Designing a nanobody against a CBM6 domain-containing protein

The target is a CBM6 domain-containing protein from the Terrabacteria group: MPVVSDFITILADTQQRTVESPNGLTITQGFDTGGRHSPGTAYISFMVRGLTSGDPNVFVNDTNVGNLFRNDGNWQTQTVTLAGSVLNNGNNVLRISSVPGDSFDVRSVICHFHQDV

The starting nanobody, numbered sequentially rather than by an antibody scheme: QVQLQESGGGLVQAGGSLRLSCAASGRTFSDYNMGWFRQAPGKEREFVAAIFGSGGGSYDADSVKGRFAISRDNAKNTVYLQMNSLKPEDTAVYYCAAVSKDNFTDFPEDYEYWGQGTQVTVSS

A model of the two together, with the target as the first chain:
């Protein structure tokens, strides 16, 4: 079966989420990868700004797939990679799990994956 | 187009349990993901839990994980919040909300329809 590269927007460029420190908030956002090719690698890109402390963990479907890194006050792209098998053939949930003391903005969150055709 | 009405709130002692209900009327209930939010006096509205329109998945805020469970009965157009091991910190007005099934989110500004809220008070 042939495979193709595809993507799905989890948060659009206009859908900024802000985490403000002392409460240590979680960002939760669903996305659909129906038809995804299970073998191989996928990745999620994030535009991140102002991450000052801690390294918030990124989960997809309760699997820890990596973390975001501290940066400056400018928007910068960060990525995490994940096995295609972590993605469901259907609905997924992205979670960015911060700790008390974290503060940052995130937008333009995009999952890049492969589809069976 | 969707009207939501919460019920089941009240006064309960710490360690106790409550079950909140949210009845939906109007458009097809299964076309919506449902969420529970709460607001304590002087605080921002806080995400509690959300459930997919299919009923096949749900997510809870860390502050309530293991203690609260969201569920839905699409035949009855009702979403529930089972609240166990209640703490005084859980005291708030609890709101039911609906958002298109294309958007599963803990961001309250994305939710299109809201109930009027039901008060939960947990005494120590």
């Amino acid at each position: 079966m042939p495979v193709v590269s595809d993507f799905i927007t989890i948060l659009a460029d206009t859908q900024q989420r802000t985490v403000e420190s002392p409460n240590g908030l979680t960002i939760t956002q669903g996305f659909d990868t129906g038809g995804r090719h299970s073998p191989g690698t996928a990745y999620i890109s994030f535009m991140v700004r102002g991450l000052t402390s801690g390294d918030p963990n990124v989960f997809v479907n309760d699997t820890n797939v990596g973390n975001l890194f501290r940066n400056d006050g400018n928007w910068q792209t960060q990525t995490v990679t994940l096995a295609g098998s972590v993605l469901n053939n259907g609905n997924n949930v992205l979670r960015i799990s911060s700790v008390p003391g974290d503060s940052f903005d995130v937008r333009s969150v995009i999952c890049h994956f492969h589809q069976d055709v | 187009q969707v009207q939501l009405q919460e019920s089941g709130g009240g006064l309960v002692q710490a360690g106790g349990s409550l079950r909140l209900s949210c009845a939906a009327s109007g458009r097809t209930f299964s076309d919506y993901n449902m969420g529970w939010f709460r607001q304590a006096p002087g605080k921002e509205r806080e995400f509690v839990a959300a459930i997919f329109g299919s009923g096949g998945g749900s997510y809870d805020a860390d502050s309530v994980k293991g203690r609260f469970a969201i569920s839905r009965d699409n035949a009855k157009n009702t979403v529930y919040l089972q609240m166990n091991s209640l703490k005084p910190e859980d005291t708030a007005v609890y709101y039911c909300a609906a958002v298109s099934k294309d958007n599963f989110t803990d961001f309250p500004e994305d939710y299109e329809y809201w109930g009027q809220g039901t008060q939960v008070t947990v005494s120590s």

Every structure and binding outcome here is computed, not measured.

1. Are G55F and T105I predicted to make this nanobody a weaker binder? Prediction: no, a stronger one, and this variant becomes the reference. In CDR2, Gly55 has no steady contact, whereas Phe55 lies against target Gly30, Phe31, Asp32 and Asn91. In CDR3, Ile105 trades threonine's hydrogen bond to target Gln29 for packing on Thr28. The pose shifts, moving binder Phe52 from target Asn91 and Val93 to Gln29 and Gly30. More buried nonpolar surface may explain the gain, though neither replacement is tested alone.

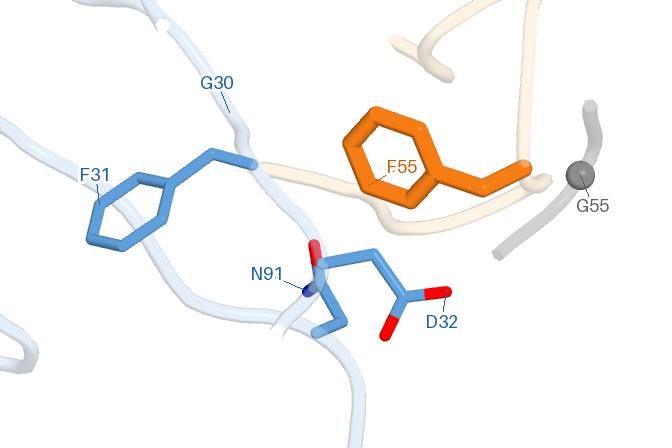
G55F beside target Gly30, Phe31, Asp32 and Asn91 (blue), with the old residue (gray) overlaid on the pose of the new one (orange). Throughout, dashed lines are the polar contacts of just the one model drawn; the text follows the consensus of the predictions, so the two can differ.

2. Is the G57P, Y59V, F104L, D106E variant expected to be a poorer binder than the reference? Prediction: yes, far poorer. In the reference, binder Tyr59 rests on target Thr28, Val93 and Arg95, and binder Asp106 hydrogen-bonds to Thr28. Smaller side chains at 59 and 104 may lose packing, a longer acid may misplace those bonds, and proline may strain CDR2. The variant cannot be placed reliably, so these are inferences.

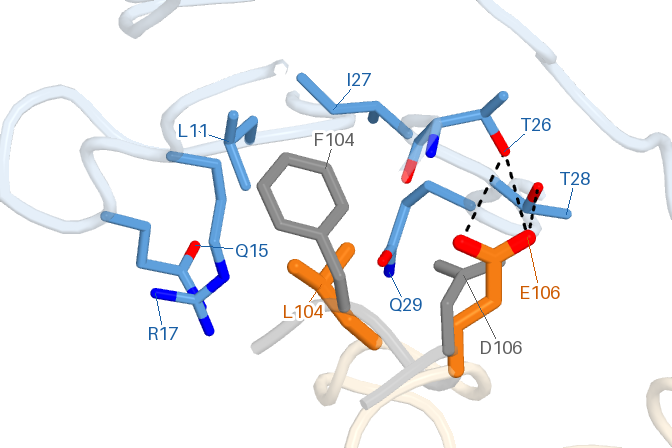
F104L and D106E near target Leu11, Ile27 and Thr28.

3. Imagine a binder differing from the reference only by F52A and F55W. How would its modelled affinity compare? Prediction: much lower. The two phenylalanines cover the target strand from Gln29 to Asp32. Alanine removes one ring and tryptophan enlarges the other, plausibly leaving a gap beside a crowded spot, though no dependable pose shows this.

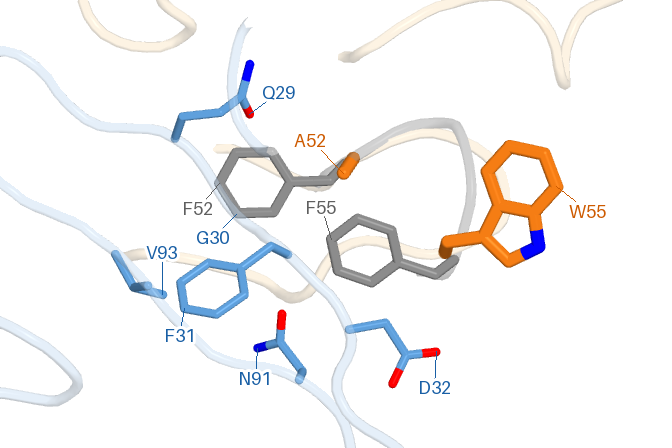
F52A and F55W overlaid on the reference pose, along target Gln29 to Asp32.

4. Suppose D102P and F104M were introduced. What would happen to predicted binding? Prediction: it would probably weaken sharply. Binder Asp102 only grazes the target, but Phe104 sits against target Leu11, Ile27, Thr28 and Val106. Flexible methionine may fill this largely nonpolar patch less well, or proline may distort CDR3. The new contacts are uncertain.

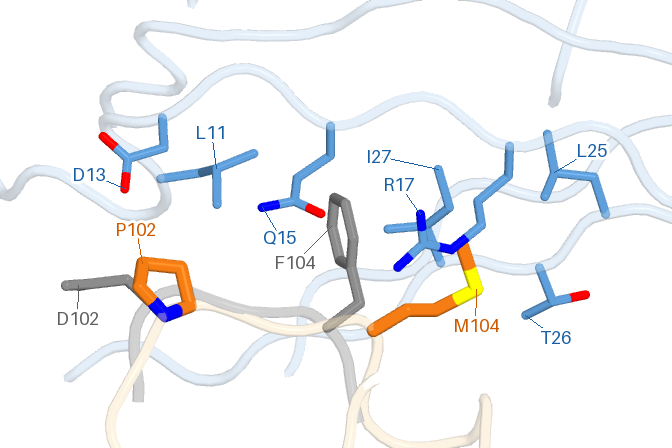
D102P and F104M overlaid on the reference pose, near target Leu11, Asp13, Gln15 and Ile27.

5. Are Y59T and F104Y likely to hurt the modelled interaction? Prediction: yes, badly. No convincing complex emerges. Threonine probably cannot span target Thr28, Val93 and Arg95 as binder Tyr59 does, while tyrosine at 104 brings a hydroxyl that may be costly to bury near target Leu11 and Ile27.

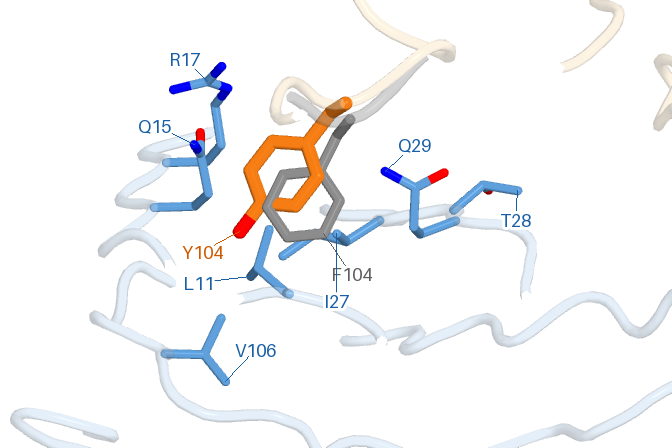
F104Y overlaid on the reference pose, near target Leu11, Ile27, Thr28 and Val106.

6. Are F52Y, F55L, Y59F and D106T predicted to make a weaker binder? Prediction: yes, much weaker. Three CDR2 rings that touch the target change together, along with the aspartate that bonds to the backbone and side chain of target Thr28. Threonine may be too short to keep those bonds, but without a trustworthy pose the cause stays open.

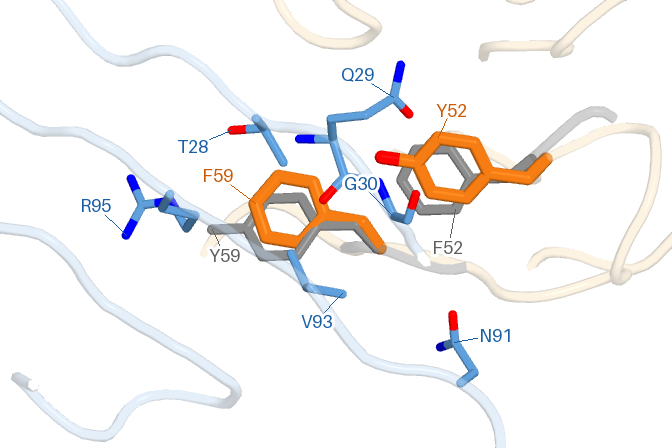
F52Y and Y59F overlaid on the reference pose, near target Thr28, Gly30, Val93 and Arg95.

7. Is the F52N, F104M variant expected to bind more poorly than the reference? Prediction: yes, far more poorly. It loses the ring on target Gln29 and Gly30 and the ring by target Leu11 and Ile27. Its placement is unresolved, but thinner packing in both loops is a reasonable explanation.

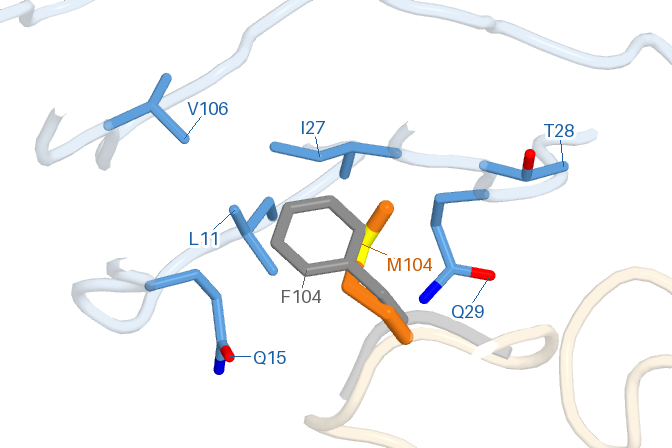
F104M overlaid on the reference pose, near target Leu11, Ile27 and Val106.

8. Imagine the reference with only F52W and D110E changed. How would its computed affinity compare? Prediction: far lower. Both replacements keep their chemical class but add size, and the model finds no secure fit. Tryptophan may crowd target Gln29 and Gly30, and glutamate may disturb the salt bridge between binder Asp110 and target Arg17.

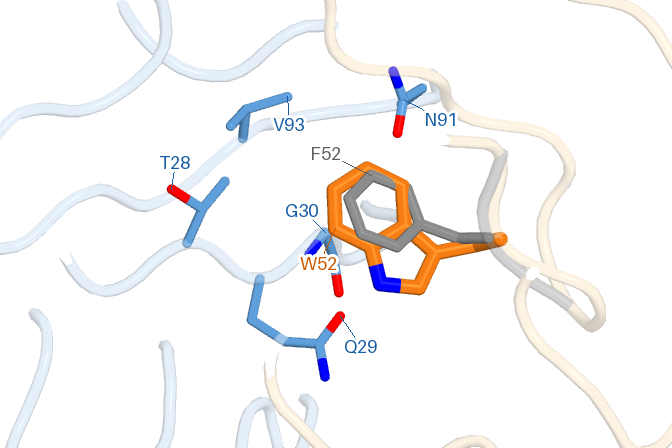
F52W overlaid on the reference pose, near target Gln29, Gly30 and Val93.

9. Suppose the binder carried D102Q and D106M. What would happen to predicted binding? Prediction: it would probably fall steeply. Binder Asp102 has little contact to lose, whereas Asp106 packs against target Ile27 and hydrogen-bonds to Thr28. Methionine cannot reproduce a carboxylate's bonds, making it the likelier cause, although the variant's contacts are unknown.

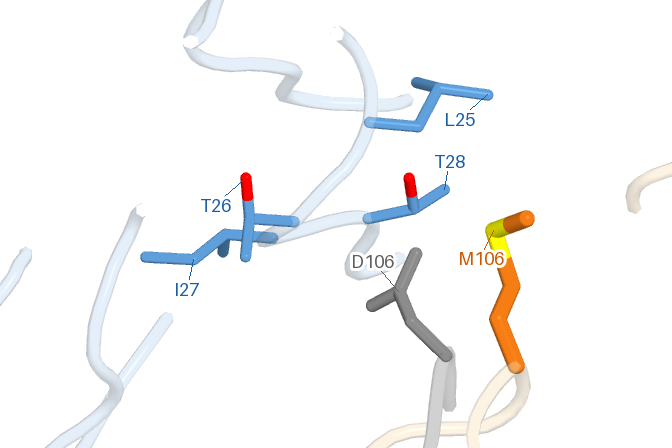
D106M beside target Leu25, Thr26, Ile27 and Thr28.

10. Are F52L and S58G likely to hurt the computed interaction? Prediction: yes, severely. Binder Ser58 only brushes target Val93, while Phe52 covers target Gln29 and Gly30. Leucine lacks the flat face that suits a strand exposed at a glycine, and Gly58 may loosen CDR2. No reliable structure distinguishes these ideas.

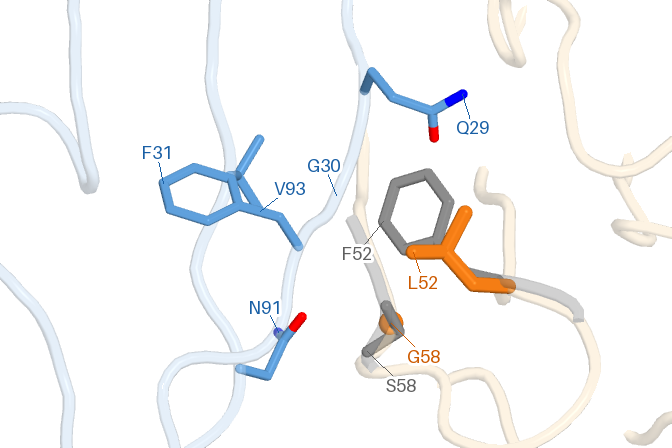
F52L and S58G overlaid on the reference pose, near target Gln29, Gly30 and Val93.

11. Are N33H, Y59F, F104T and D110K predicted to make a weaker binder? Prediction: no, a stronger one, and all four enter the reference. In CDR1, His33 hydrogen-bonds to target Gln29, which asparagine scarcely reaches. Binder Phe59 keeps target Thr28 and Arg95 but loses Val93. Binder Thr104 gives up target Val106, retains Leu11, Ile27 and Thr28, and adds packing and a backbone hydrogen bond with Gln15. Binder Lys110 forfeits the salt bridge to target Arg17 and only skims Thr14 to Gln16. The new hydrogen bonds may outweigh the losses, but the credit belongs to the set.

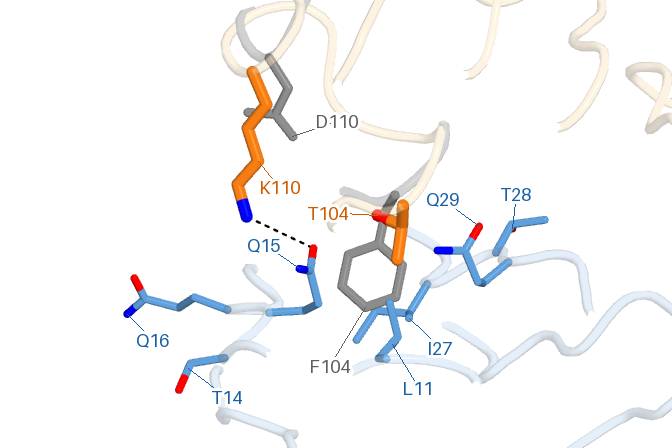
F104T and D110K near target Leu11, Thr14, Gln15, Gln16 and Ile27.

12. Is the F55L, G56A, K101M, F107I variant expected to be a poorer binder? Prediction: yes, much poorer. In this reference, binder Phe55 and Gly56 lightly touch target Asn91, the Lys101 backbone bonds to target Gln29, and Phe107 leans on target Leu25. Losing two rings may matter, but these modest contacts do not clearly explain the drop, and the new pose is uncertain.

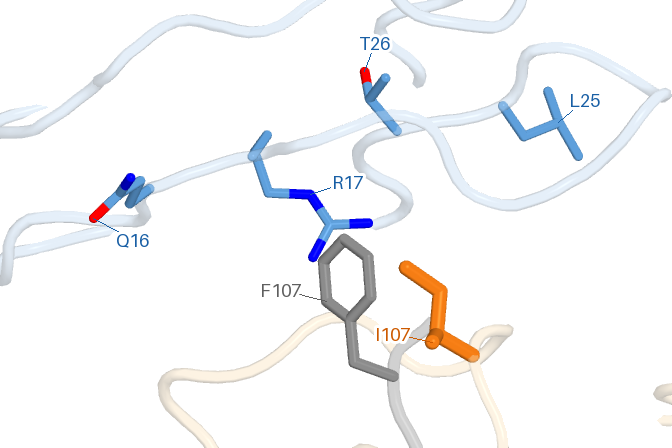
F107I near target Gln16, Arg17, Leu25 and Thr26.

13. Imagine a version differing only by F52Y and D102E. How would its modelled affinity compare? Prediction: far below the reference. Binder Asp102 now bonds through its backbone to target Gln15 and sits near the like charge of target Asp13. Glutamate could worsen that repulsion, and a hydroxyl at 52 may fit poorly by target Gln29 and Gly30. No firm pose settles which.

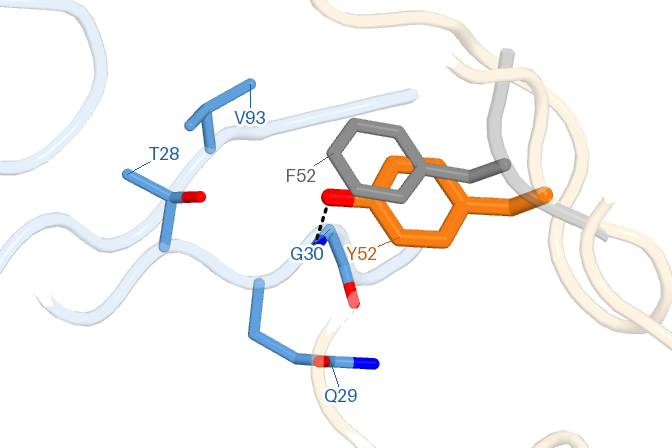
F52Y near target Thr28, Gln29, Gly30 and Val93.

14. Suppose G57K and T104F were introduced. What would happen to predicted binding? Prediction: it would probably weaken greatly. Earlier references accommodate Phe104, but its bulk may now disrupt the loop's bonds to target Gln15. Alternatively, CDR2 may need a small, flexible Gly57 beside target Asn91. The variant's own contacts are unresolved.

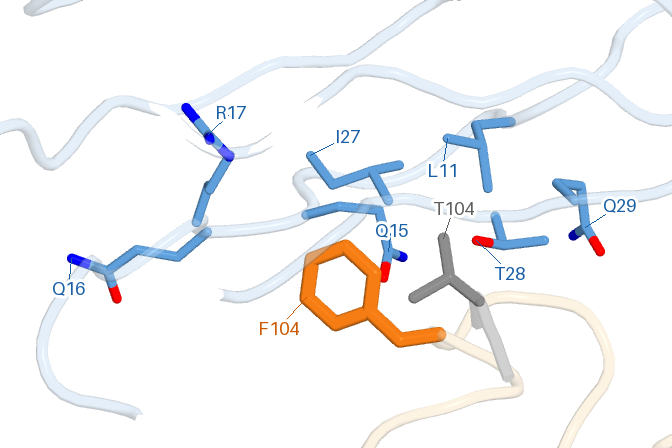
T104F overlaid on the reference pose, near target Leu11, Gln15, Ile27 and Thr28.

15. Are S54G and G56N likely to hurt the modelled interaction? Prediction: no, they should help, and both are kept. Binder position 54 has no steady contact before or after, and 56 still only grazes target Asn91, so direct contacts do not explain the gain. Binder Phe55 recovers packing on target Asp32, lost in step 11, which suggests a better-seated CDR2.

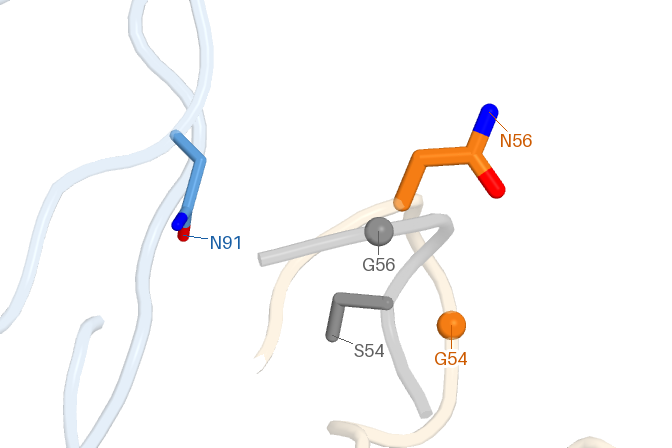
S54G and G56N with target Asn91.

16. Are F52N, F55M, T104S and I105S predicted to make a weaker binder? Prediction: yes, far weaker. Both rings over target Gln29 to Asp32 disappear, and the serines remove carbon atoms where CDR3 meets target Leu11, Gln15 and Thr28. Lost packing is a plausible cause, though the complex cannot be modelled with confidence.

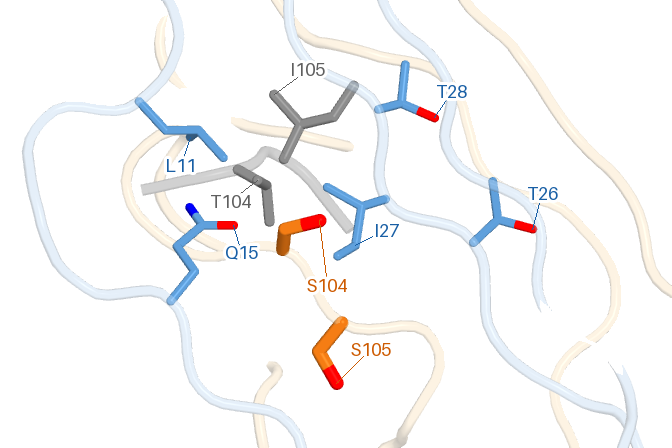
T104S and I105S near target Leu11, Gln15, Ile27 and Thr28.

The best design combines the replacements from steps 1, 11 and 15: QVQLQESGGGLVQAGGSLRLSCAASGRTFSDYHMGWFRQAPGKEREFVAAIFGGFNGSFDADSVKGRFAISRDNAKNTVYLQMNSLKPEDTAVYYCAAVSKDNTIDFPEKYEYWGQGTQVTVSS

Its predicted binding is far better than the starting nanobody's, with moderate confidence in the interface.

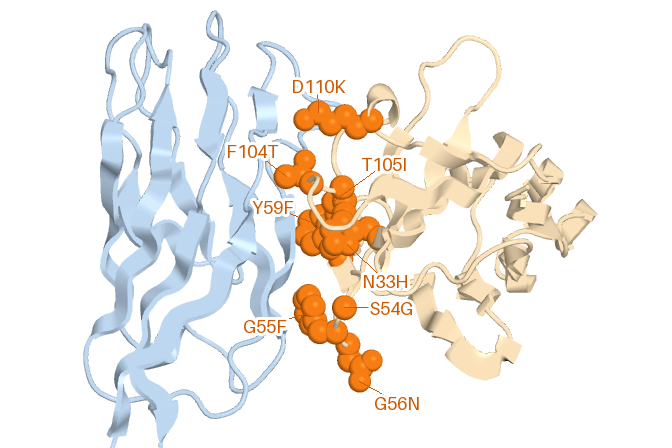
The final complex, with the target pale blue, the binder pale orange and side chains that differ from the start as orange spheres.

The predictions favor a binder that covers the target from Leu25 to Asp32. In CDR2, they favor flat, nonpolar rings: Phe52 on target Gln29, Gly30 and Val93, Phe55 on target Gly30 to Asp32 and Asn91, and Phe59 on target Thr28, Val93 and Arg95. In CDR3, they favor branched Thr104 and Ile105 against target Thr28, followed by a short hydrogen-bond acceptor, Asp106, for target Thr26 and Thr28. Polar partners complete the site, with binder His33 and the Lys101 backbone bonding to target Gln29, and binder Asn103, Lys110 and the backbone at 102 and 104 bonding to target Gln15.

The predictions disfavor replacing binder Phe52, Phe55 or Asp106, even with similar residues, and every variant that changes Gly57 or Asp102 also fares poorly. Because replacements always come in groups, these preferences are inferred from combinations and are not established for any single position.